Scientist: The target is 6-carboxy-5,6,7,8-tetrahydropterin synthase from Macrococcus: MTKFTDITAPQNFKIYDSCPLLKLKFEFNAHCRIFFTVDKYKDLSHHHYAFYLTVSSPINHMGLGVDFFEVEKIYTTYLAPKLNDQLLNHTLPEMNMTAENIAYWLWQQFEQYLPSDVDIETLELFEAPTHSVILNRQIMNE

The starting minibinder is: SEELRKIADELKKQIRDNYEGEEAIKLIKLAKKLFKNEKLFKEFIKNSKDFDDLFKKVVKYLKEKI

Folding the sequences together gives this model.
């Protein structure tokens, strides 16, 4: 059994000033109608999505960046109710439910709720295991 | 600085609370650019009587950039 004895607080909690990148994975299943033309479409039911959010975060005086649980709480509080088991055509803005548009929406939602000193670097959305849409700061003009 | 970050976070929250949809997106994007211009951001803070005055002035400035 590991005993946590003979441990004192360090003299220096922080050992560098640069902003590390932090990466989180999120998953959801949803339904959507995707249009190829005004009259041609396909319906996806129980479709699996996965996305990775990479952020840059300053390190505070304790050596801590943004709390992963705070970022996860943003997702569960503000995004997941519009995504999990939802018909995206009803819960998301008026747009075609393409991976490109869904990724853009995800980026904008996190941008609204993340702390102001946390920057999104990339968002990568997988609508299938074999391919993804990647957004970054240059693409988003940020 | 931590004080600038706290003010920026509160301004961002007020934008979310008072605006919706594409307008909120545009305002938040422009606000983030303002927060990174610390000299200009400090000028807004210095020239404002209180937070409500700051918010009004910042939003007016951001809307002019749309």

Colleague: All structures and binding outcomes here are computed predictions, with no experiment behind them.

Scientist: With the starting design as the template, what does p.Asp9Gly do in the binder's first helix?

Colleague: It is predicted to impair binding. The binder's Asp9 hydrogen-bonds to the backbone and side chain of Ser116, in a target loop. Glycine has no side chain to do this and also tends to destabilize helices. Either could matter, but the mutant cannot be placed reliably on the target, so its contacts are unknown.

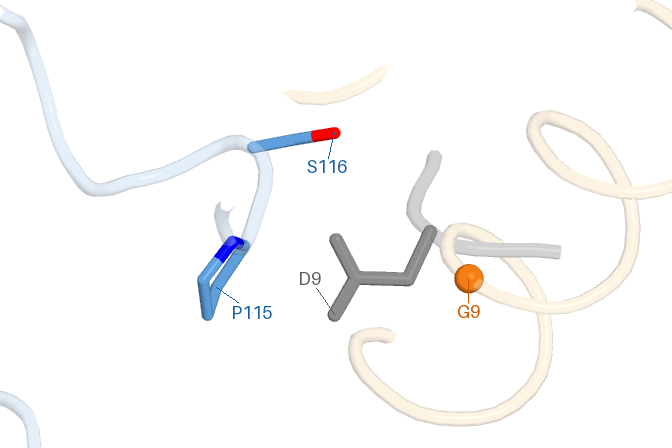
The p.Asp9Gly edit near target Pro115 and Ser116, with the old side chain in gray, the new residue in orange and target residues in blue. These views use one predicted model apiece and draw its polar contacts as dashes; the description keeps to bonds found in a majority of the models.

Scientist: What about p.Lys12Leu/p.Lys36Tyr, one edit in each binder helix?

Colleague: The predicted loss is large. In the template, Lys12 hydrogen-bonds to the target backbone at Glu111 and Leu114, where a helix gives way to a loop. Binder Lys36 forms a salt bridge with target Asp119, though it also lies near the target's positive Arg137. Leucine's side chain cannot donate hydrogen bonds and tyrosine has no charge, so both edits are suspects. No dependable binding geometry emerges.

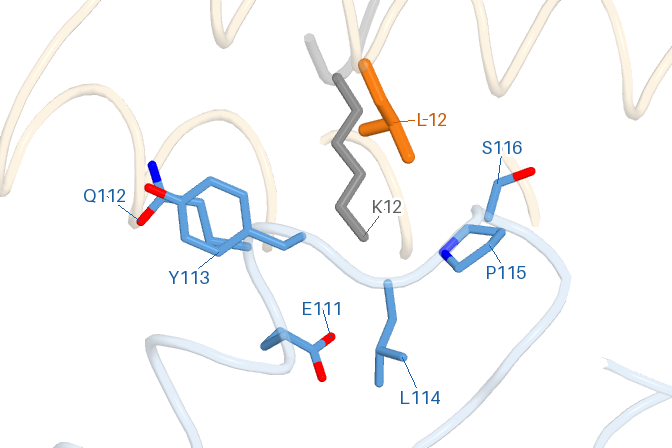
The p.Lys12Leu edit beside target residues Glu111 through Ser116.

Scientist: And p.Lys12Tyr/p.Lys29Arg?

Colleague: Predicted affinity decreases. Lys29, in the binder's second helix, hydrogen-bonds to the backbone of target Met140 and rests against Asn141. Arginine keeps that position's charge, while tyrosine at position 12 may suit backbone carbonyls less well than a flexible lysine. That is only an inference, since the edits come together and the mutant's placement is uncertain.

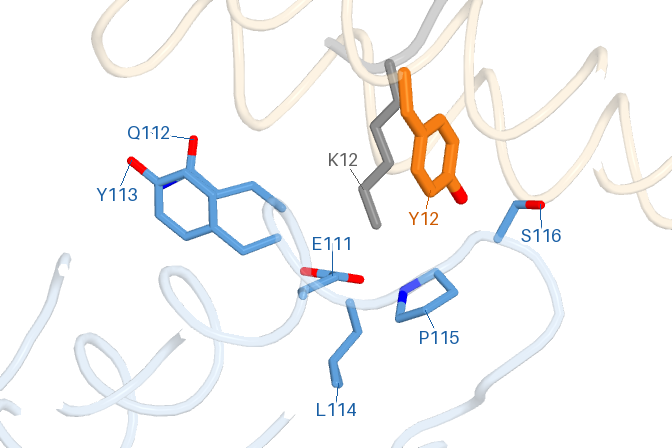
The p.Lys12Tyr edit beside target residues Glu111 through Ser116.

Scientist: How does p.Arg16Glu fare, further along the first helix?

Colleague: It is predicted to be very damaging. Binder Arg16 hydrogen-bonds to the backbone of target Gln112 and lies against Gln112 and Tyr113. The carbonyls at the end of a helix generally welcome a positive donor, whereas glutamate is shorter, negative and unable to donate. That mismatch plausibly explains the loss, although there is no trustworthy model of the new contacts.

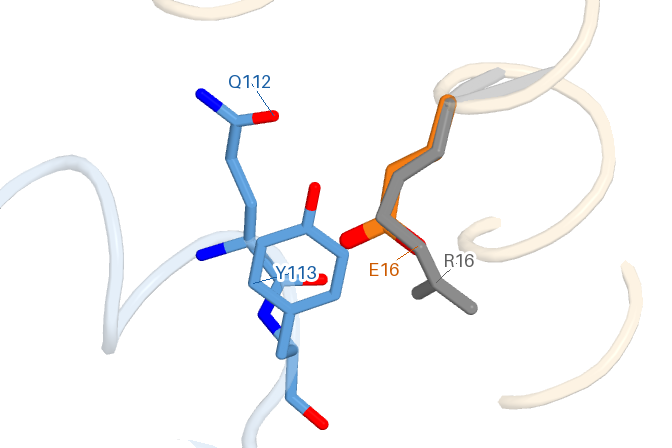
The p.Arg16Glu mutant laid onto the template's pose, with target Gln112 and Tyr113.

Scientist: What happens with p.Asp9Glu/p.Arg16Met?

Colleague: The predicted effect is negative, so the starting design remains the template. Glutamate keeps the charge of Asp9 but may be too long for its bonds to target Ser116. Methionine could pack as Arg16 does, but cannot replace its bond to the target backbone. How this mutant sits is unresolved, and neither edit can be singled out.

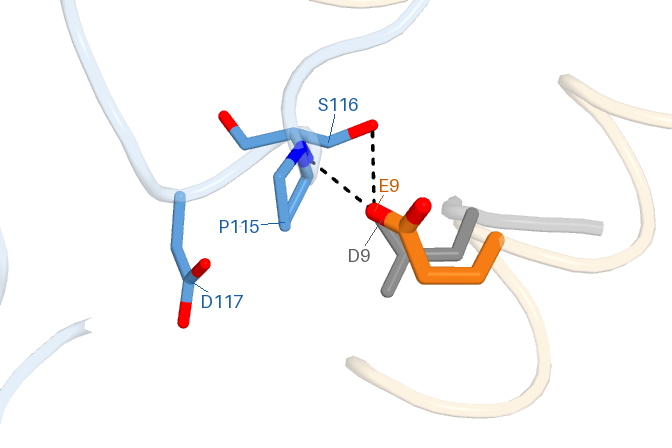
The p.Asp9Glu edit near target Pro115, Ser116 and Asp117.

Scientist: What about p.Ile25Tyr, in the second helix?

Colleague: It is predicted to improve binding, and this mutant becomes the template. Ile25 packs only against target Gln108. Tyrosine spreads across Trp107, Gln108 and Glu111 on the target helix and hydrogen-bonds to Glu142. Nearby, binder Glu22 gains hydrogen bonds to target Tyr104 and Gln108. A broad ring with a polar tip seems to suit this partly aromatic, partly polar surface.

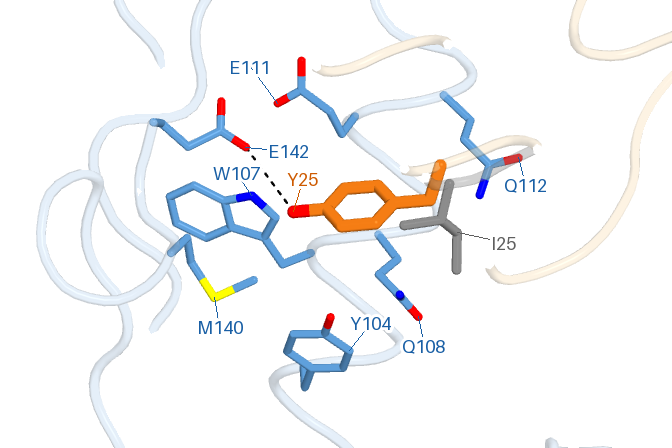
The p.Ile25Tyr edit among target residues including Trp107, Gln108, Glu111 and Glu142.

Scientist: On that template, what does p.Asp9His/p.Glu22Leu do?

Colleague: It gives a predicted loss. Leucine cannot make the hydrogen bonds from binder Glu22 to target Tyr104 and Gln108, and histidine changes the shape and charge facing target Ser116. Polar contacts on both binder helices may therefore suffer, but the modelled complex is too uncertain to show this.

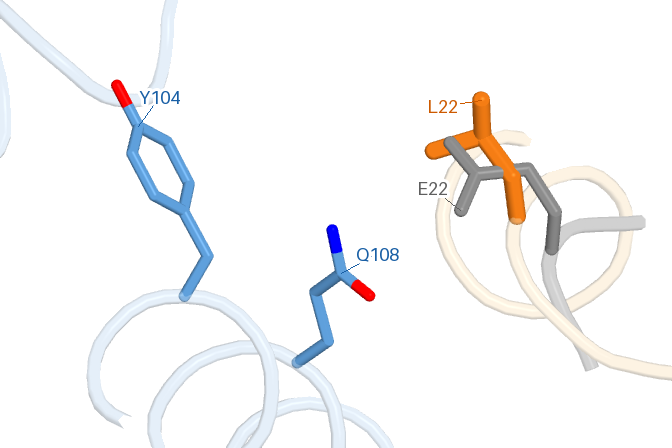
The p.Glu22Leu edit beside target Tyr104 and Gln108.

Scientist: And p.Glu22Val/p.Lys36Asp, toward opposite ends of the second helix?

Colleague: That pair is predicted to impair binding. Valine offers no polar group to target Tyr104 or Gln108. Aspartate at position 36 might suit target Arg137, but it would face Asp119 with a like charge where lysine makes a salt bridge. Without a reliable structure, either edit remains a possible cause.

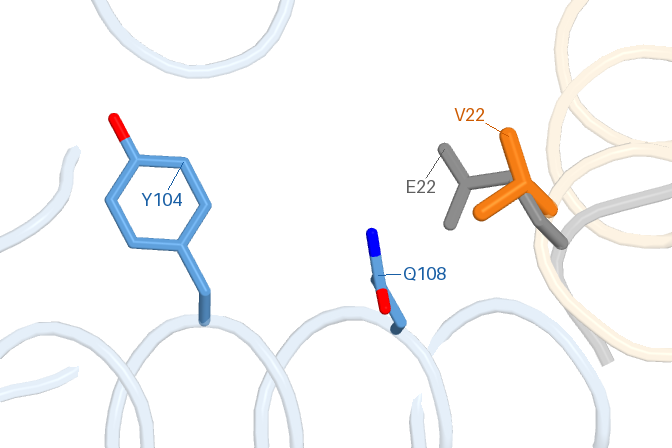
The p.Glu22Val edit beside target Tyr104 and Gln108.

Scientist: What does p.Lys29Tyr do by itself?

Colleague: Predicted affinity decreases. In this template, Lys29 hydrogen-bonds to the target backbone at Met140 and Asn141 and leans on Glu142. Tyrosine keeps the bond to Asn141 and packs there, but gives up the Met140 and Glu142 contacts. Binder Tyr25 also loses its bond to Glu142. A flexible, positive side chain probably fits these carbonyls and the neighboring acid better than a ring.

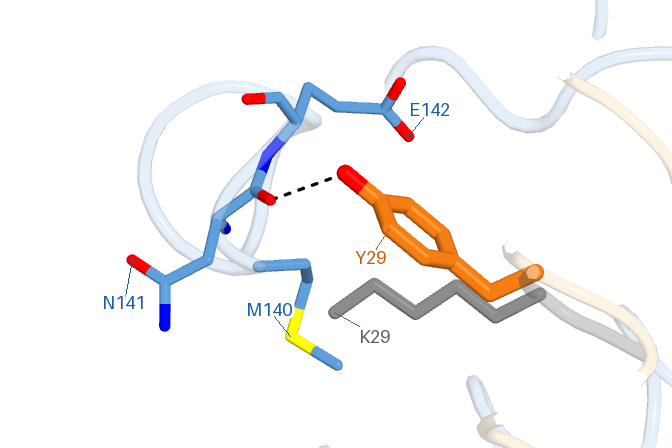
The p.Lys29Tyr edit with target Met140, Asn141 and Glu142.

Scientist: How about p.Ala24Asn/p.Lys32Arg, both in the second helix?

Colleague: It is predicted to be tolerated, with little change, and the template stays. Ala24 only grazes target Gln112, whereas asparagine hydrogen-bonds to it. Lys32 forms salt bridges with target Glu111 and Asp119 and bonds to the Val118 backbone. Arginine loses the Glu111 salt bridge but adds backbone bonds at Glu111, Leu114 and Pro115.

Elsewhere, binder Lys12, Glu22 and Tyr25 lose contact with target Ser116, Tyr104 and Trp107, respectively. The gains and losses may simply cancel.

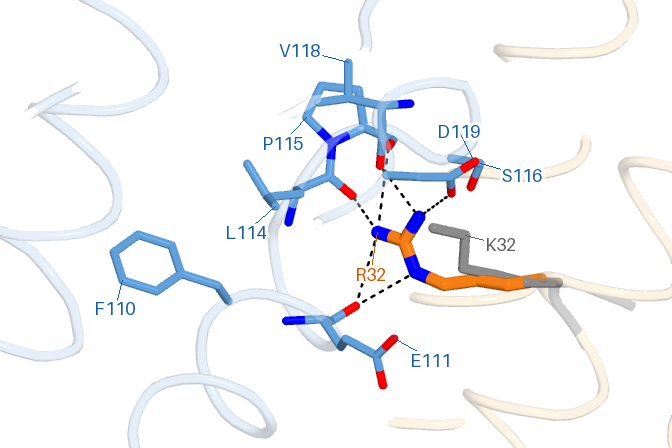
The p.Lys32Arg edit among target residues including Glu111, Leu114, Pro115, Val118 and Asp119.

Scientist: What is the outcome of p.Asp9Glu/p.Tyr25Thr?

Colleague: A large predicted loss. Threonine is too small to cover target Trp107, Gln108 and Glu111 as the ring does, and it is a poor helix former. The longer acid at binder position 9 may also disturb the bonds to target Ser116. The mutant has no convincing docked arrangement, and each edit's share is unknown.

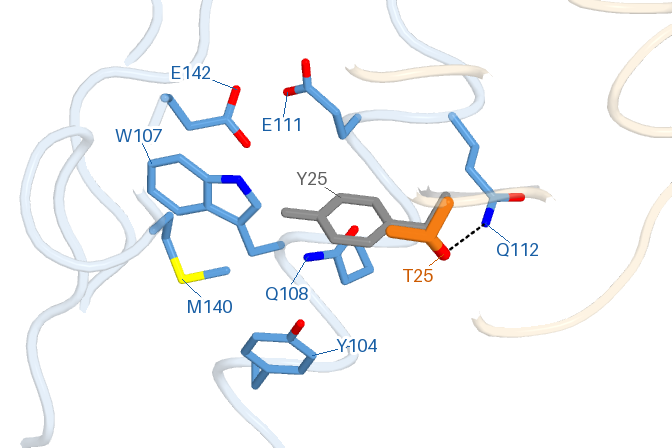
The p.Tyr25Thr edit among target residues including Trp107, Gln108, Glu111 and Glu142.

Scientist: And p.Lys12Tyr/p.Glu22Asp?

Colleague: The predicted effect is negative. Binder Lys12 here touches target Ser116 as well as bonding to the Glu111 and Leu114 backbone, and tyrosine removes its charged amine. Aspartate keeps the charge at position 22 but may fall short of target Tyr104 and Gln108. Both ideas rest on the template, because the mutant's own contacts are unclear.

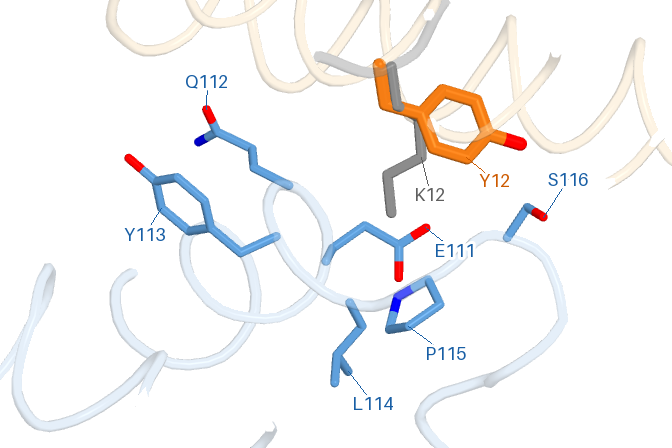
The p.Lys12Tyr edit with the target stretch from Glu111 to Ser116.

Scientist: What about p.Ala8Ser, in the first helix?

Colleague: Predicted affinity is essentially unchanged, so the edit is not kept. Alanine hardly reaches target Ser116, while serine hydrogen-bonds to it. Such a bond may gain little over those that the hydroxyls would otherwise make with water.

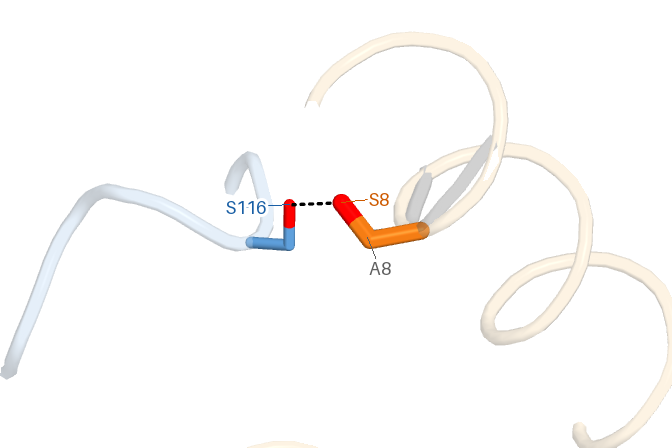
The p.Ala8Ser edit next to target Ser116.

Scientist: How does p.Tyr25Lys/p.Phe35Ser fare?

Colleague: It is predicted to impair binding severely. Both edits take a ring from the binder's second helix: Tyr25 covers the target helix around Trp107, and Phe35 rests on target Ser116. A slender lysine and a small serine probably cannot replace that packing, though the prediction settles on no clear binding mode and does not separate the edits.

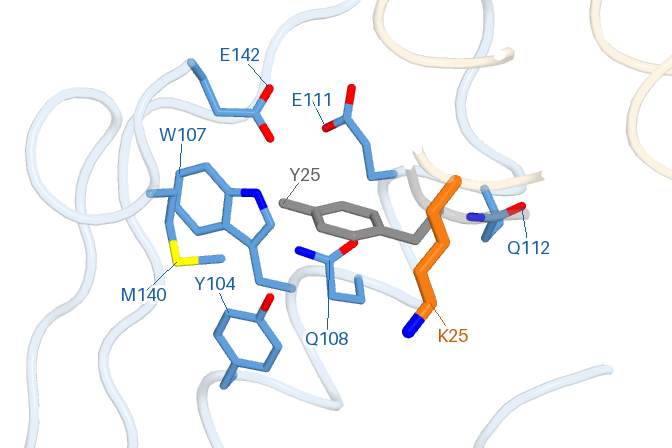
The p.Tyr25Lys edit among target residues including Trp107, Gln108, Glu111 and Glu142.

Scientist: What does p.Arg5Lys/p.Phe35Tyr do?

Colleague: It brings a predicted gain, and both edits enter the template. Arg5, early in the first helix, packs against target Asp117 and forms a salt bridge with it, while lysine keeps only the packing. Tyr35 rests on target Ser116 as phenylalanine does, and binder Lys12 loses its touch on that serine. These contacts do not explain the gain, and neither edit can take the credit alone.

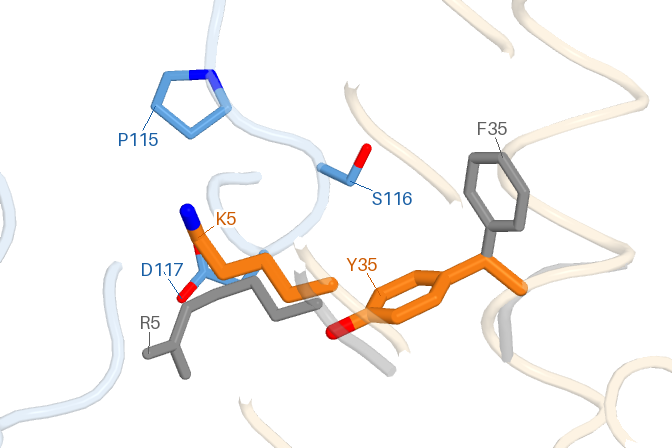
The p.Arg5Lys/p.Phe35Tyr edits around target Pro115, Ser116 and Asp117.

Scientist: And p.Ala8Ser/p.Ile28Ser, one in each helix?

Colleague: The pair is predicted to be advantageous, and both are carried forward. Ser8 adds its hydrogen bond to target Ser116, and Ser28 lies against target Gln112 as isoleucine does. Binder Lys12 stops packing against Gln112, and Tyr25 loses its bond to target Glu142. Since p.Ala8Ser alone is neutral on the earlier template, the smaller, polar residue at position 28 or the combination may be responsible. The backgrounds differ, however, and the contacts do not settle it.

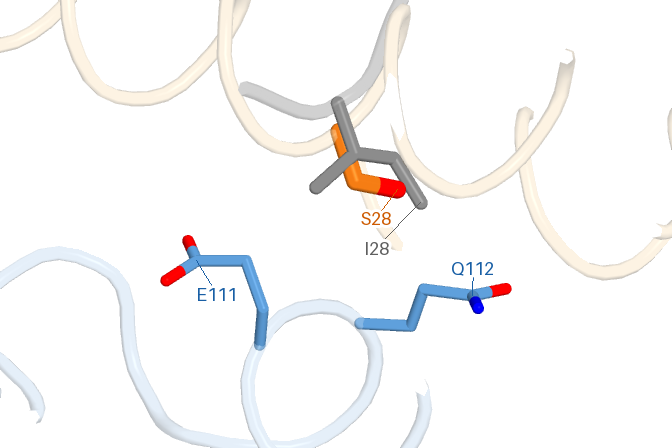
The p.Ile28Ser edit beside target Glu111 and Gln112.

Scientist: What happens with p.Glu22Gln?

Colleague: Predicted affinity decreases. Binder Glu22 hydrogen-bonds to target Tyr104 and Gln108, while glutamine holds only Gln108. Binder Tyr25 regains its bond to target Glu142, apparently without making up the difference. As the side chains are similar in size, this suggests that the carboxylate itself matters, perhaps as a better acceptor for the Tyr104 hydroxyl.

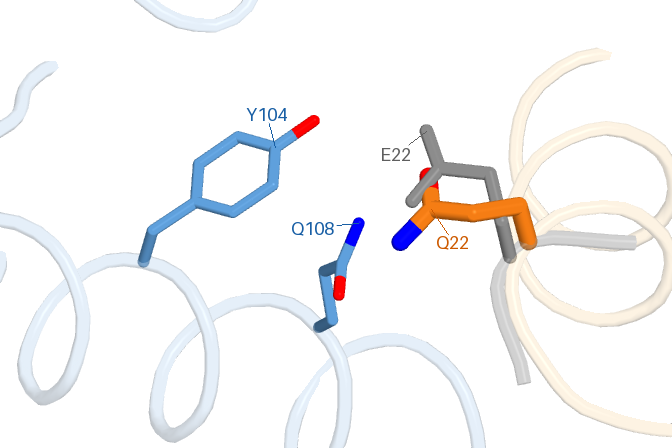
The p.Glu22Gln edit beside target Tyr104 and Gln108.

Scientist: What about p.Lys29Arg/p.Lys32Leu?

Colleague: The predicted effect is strongly negative. Leucine at position 32 touches target Ser116 but forfeits the salt bridges to Glu111 and Asp119 and the backbone bond to Val118. Arginine at position 29 keeps the backbone bond to target Met140, yet loses the one to Asn141 and the salt bridge that Lys29 now makes with Glu142. Binder Lys12 regains packing against target Gln112, while Tyr35 loses it against Asp117. Leaving the target's acids without partners is a likely cause, and both edits may contribute.

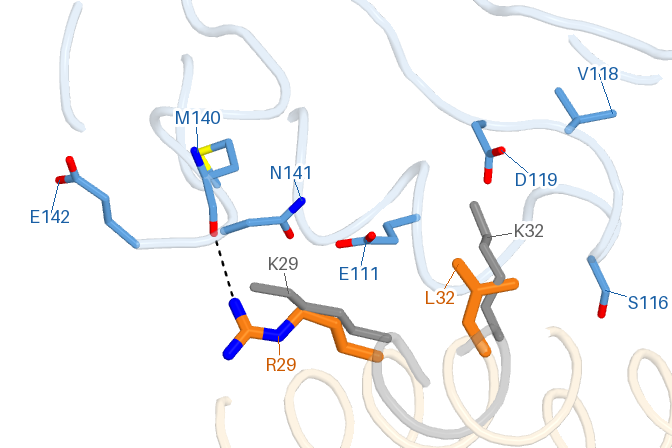
The p.Lys29Arg/p.Lys32Leu edits with target Glu111, Ser116, Val118, Asp119 and Met140 through Glu142.

Scientist: Which design is best overall?

Colleague: The one carrying p.Arg5Lys/p.Ala8Ser/p.Ile25Tyr/p.Ile28Ser/p.Phe35Tyr. It shows a large predicted gain over the start, and its interface is modelled with confidence.

Its sequence is: SEELKKISDELKKQIRDNYEGEEAYKLSKLAKKLYKNEKLFKEFIKNSKDFDDLFKKVVKYLKEKI

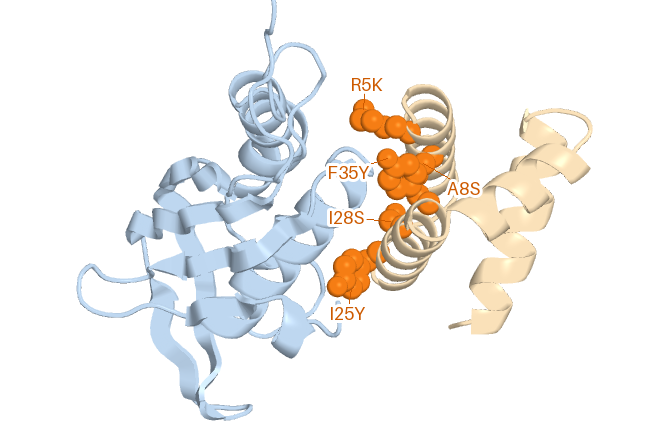
The whole final complex, with the target in pale blue, the binder in pale orange and side chains that differ from the start as orange spheres.

Scientist: So what does this target want from a binder?

Colleague: The predictions favor long, positive donors facing its backbone carbonyls and acids. Binder Lys12 and Arg16 meet the end of the target helix, Lys29 meets Met140 through Glu142, Lys32 pairs with Glu111 and Asp119, and Lys36 also reaches Asp119. Single edits support Arg16 and Lys29, while the evidence for the others comes from paired edits.

They also favor tyrosine at binder position 25, across target Trp107, Gln108 and Glu111, glutamate at 22 for Tyr104 and Gln108, and aspartate at 9 for Ser116. Binder Lys5 with Tyr35, and Ser8 with Ser28, are favored as pairs, for less obvious reasons.

The predictions argue against removing or reversing the key positive charges, trading the interface rings for small or flexible side chains, and replacing the acids at 9 and 22, even with close relatives. An extra hydrogen bond is not always a predicted gain, so each edit needs judging by what happens across the whole interface.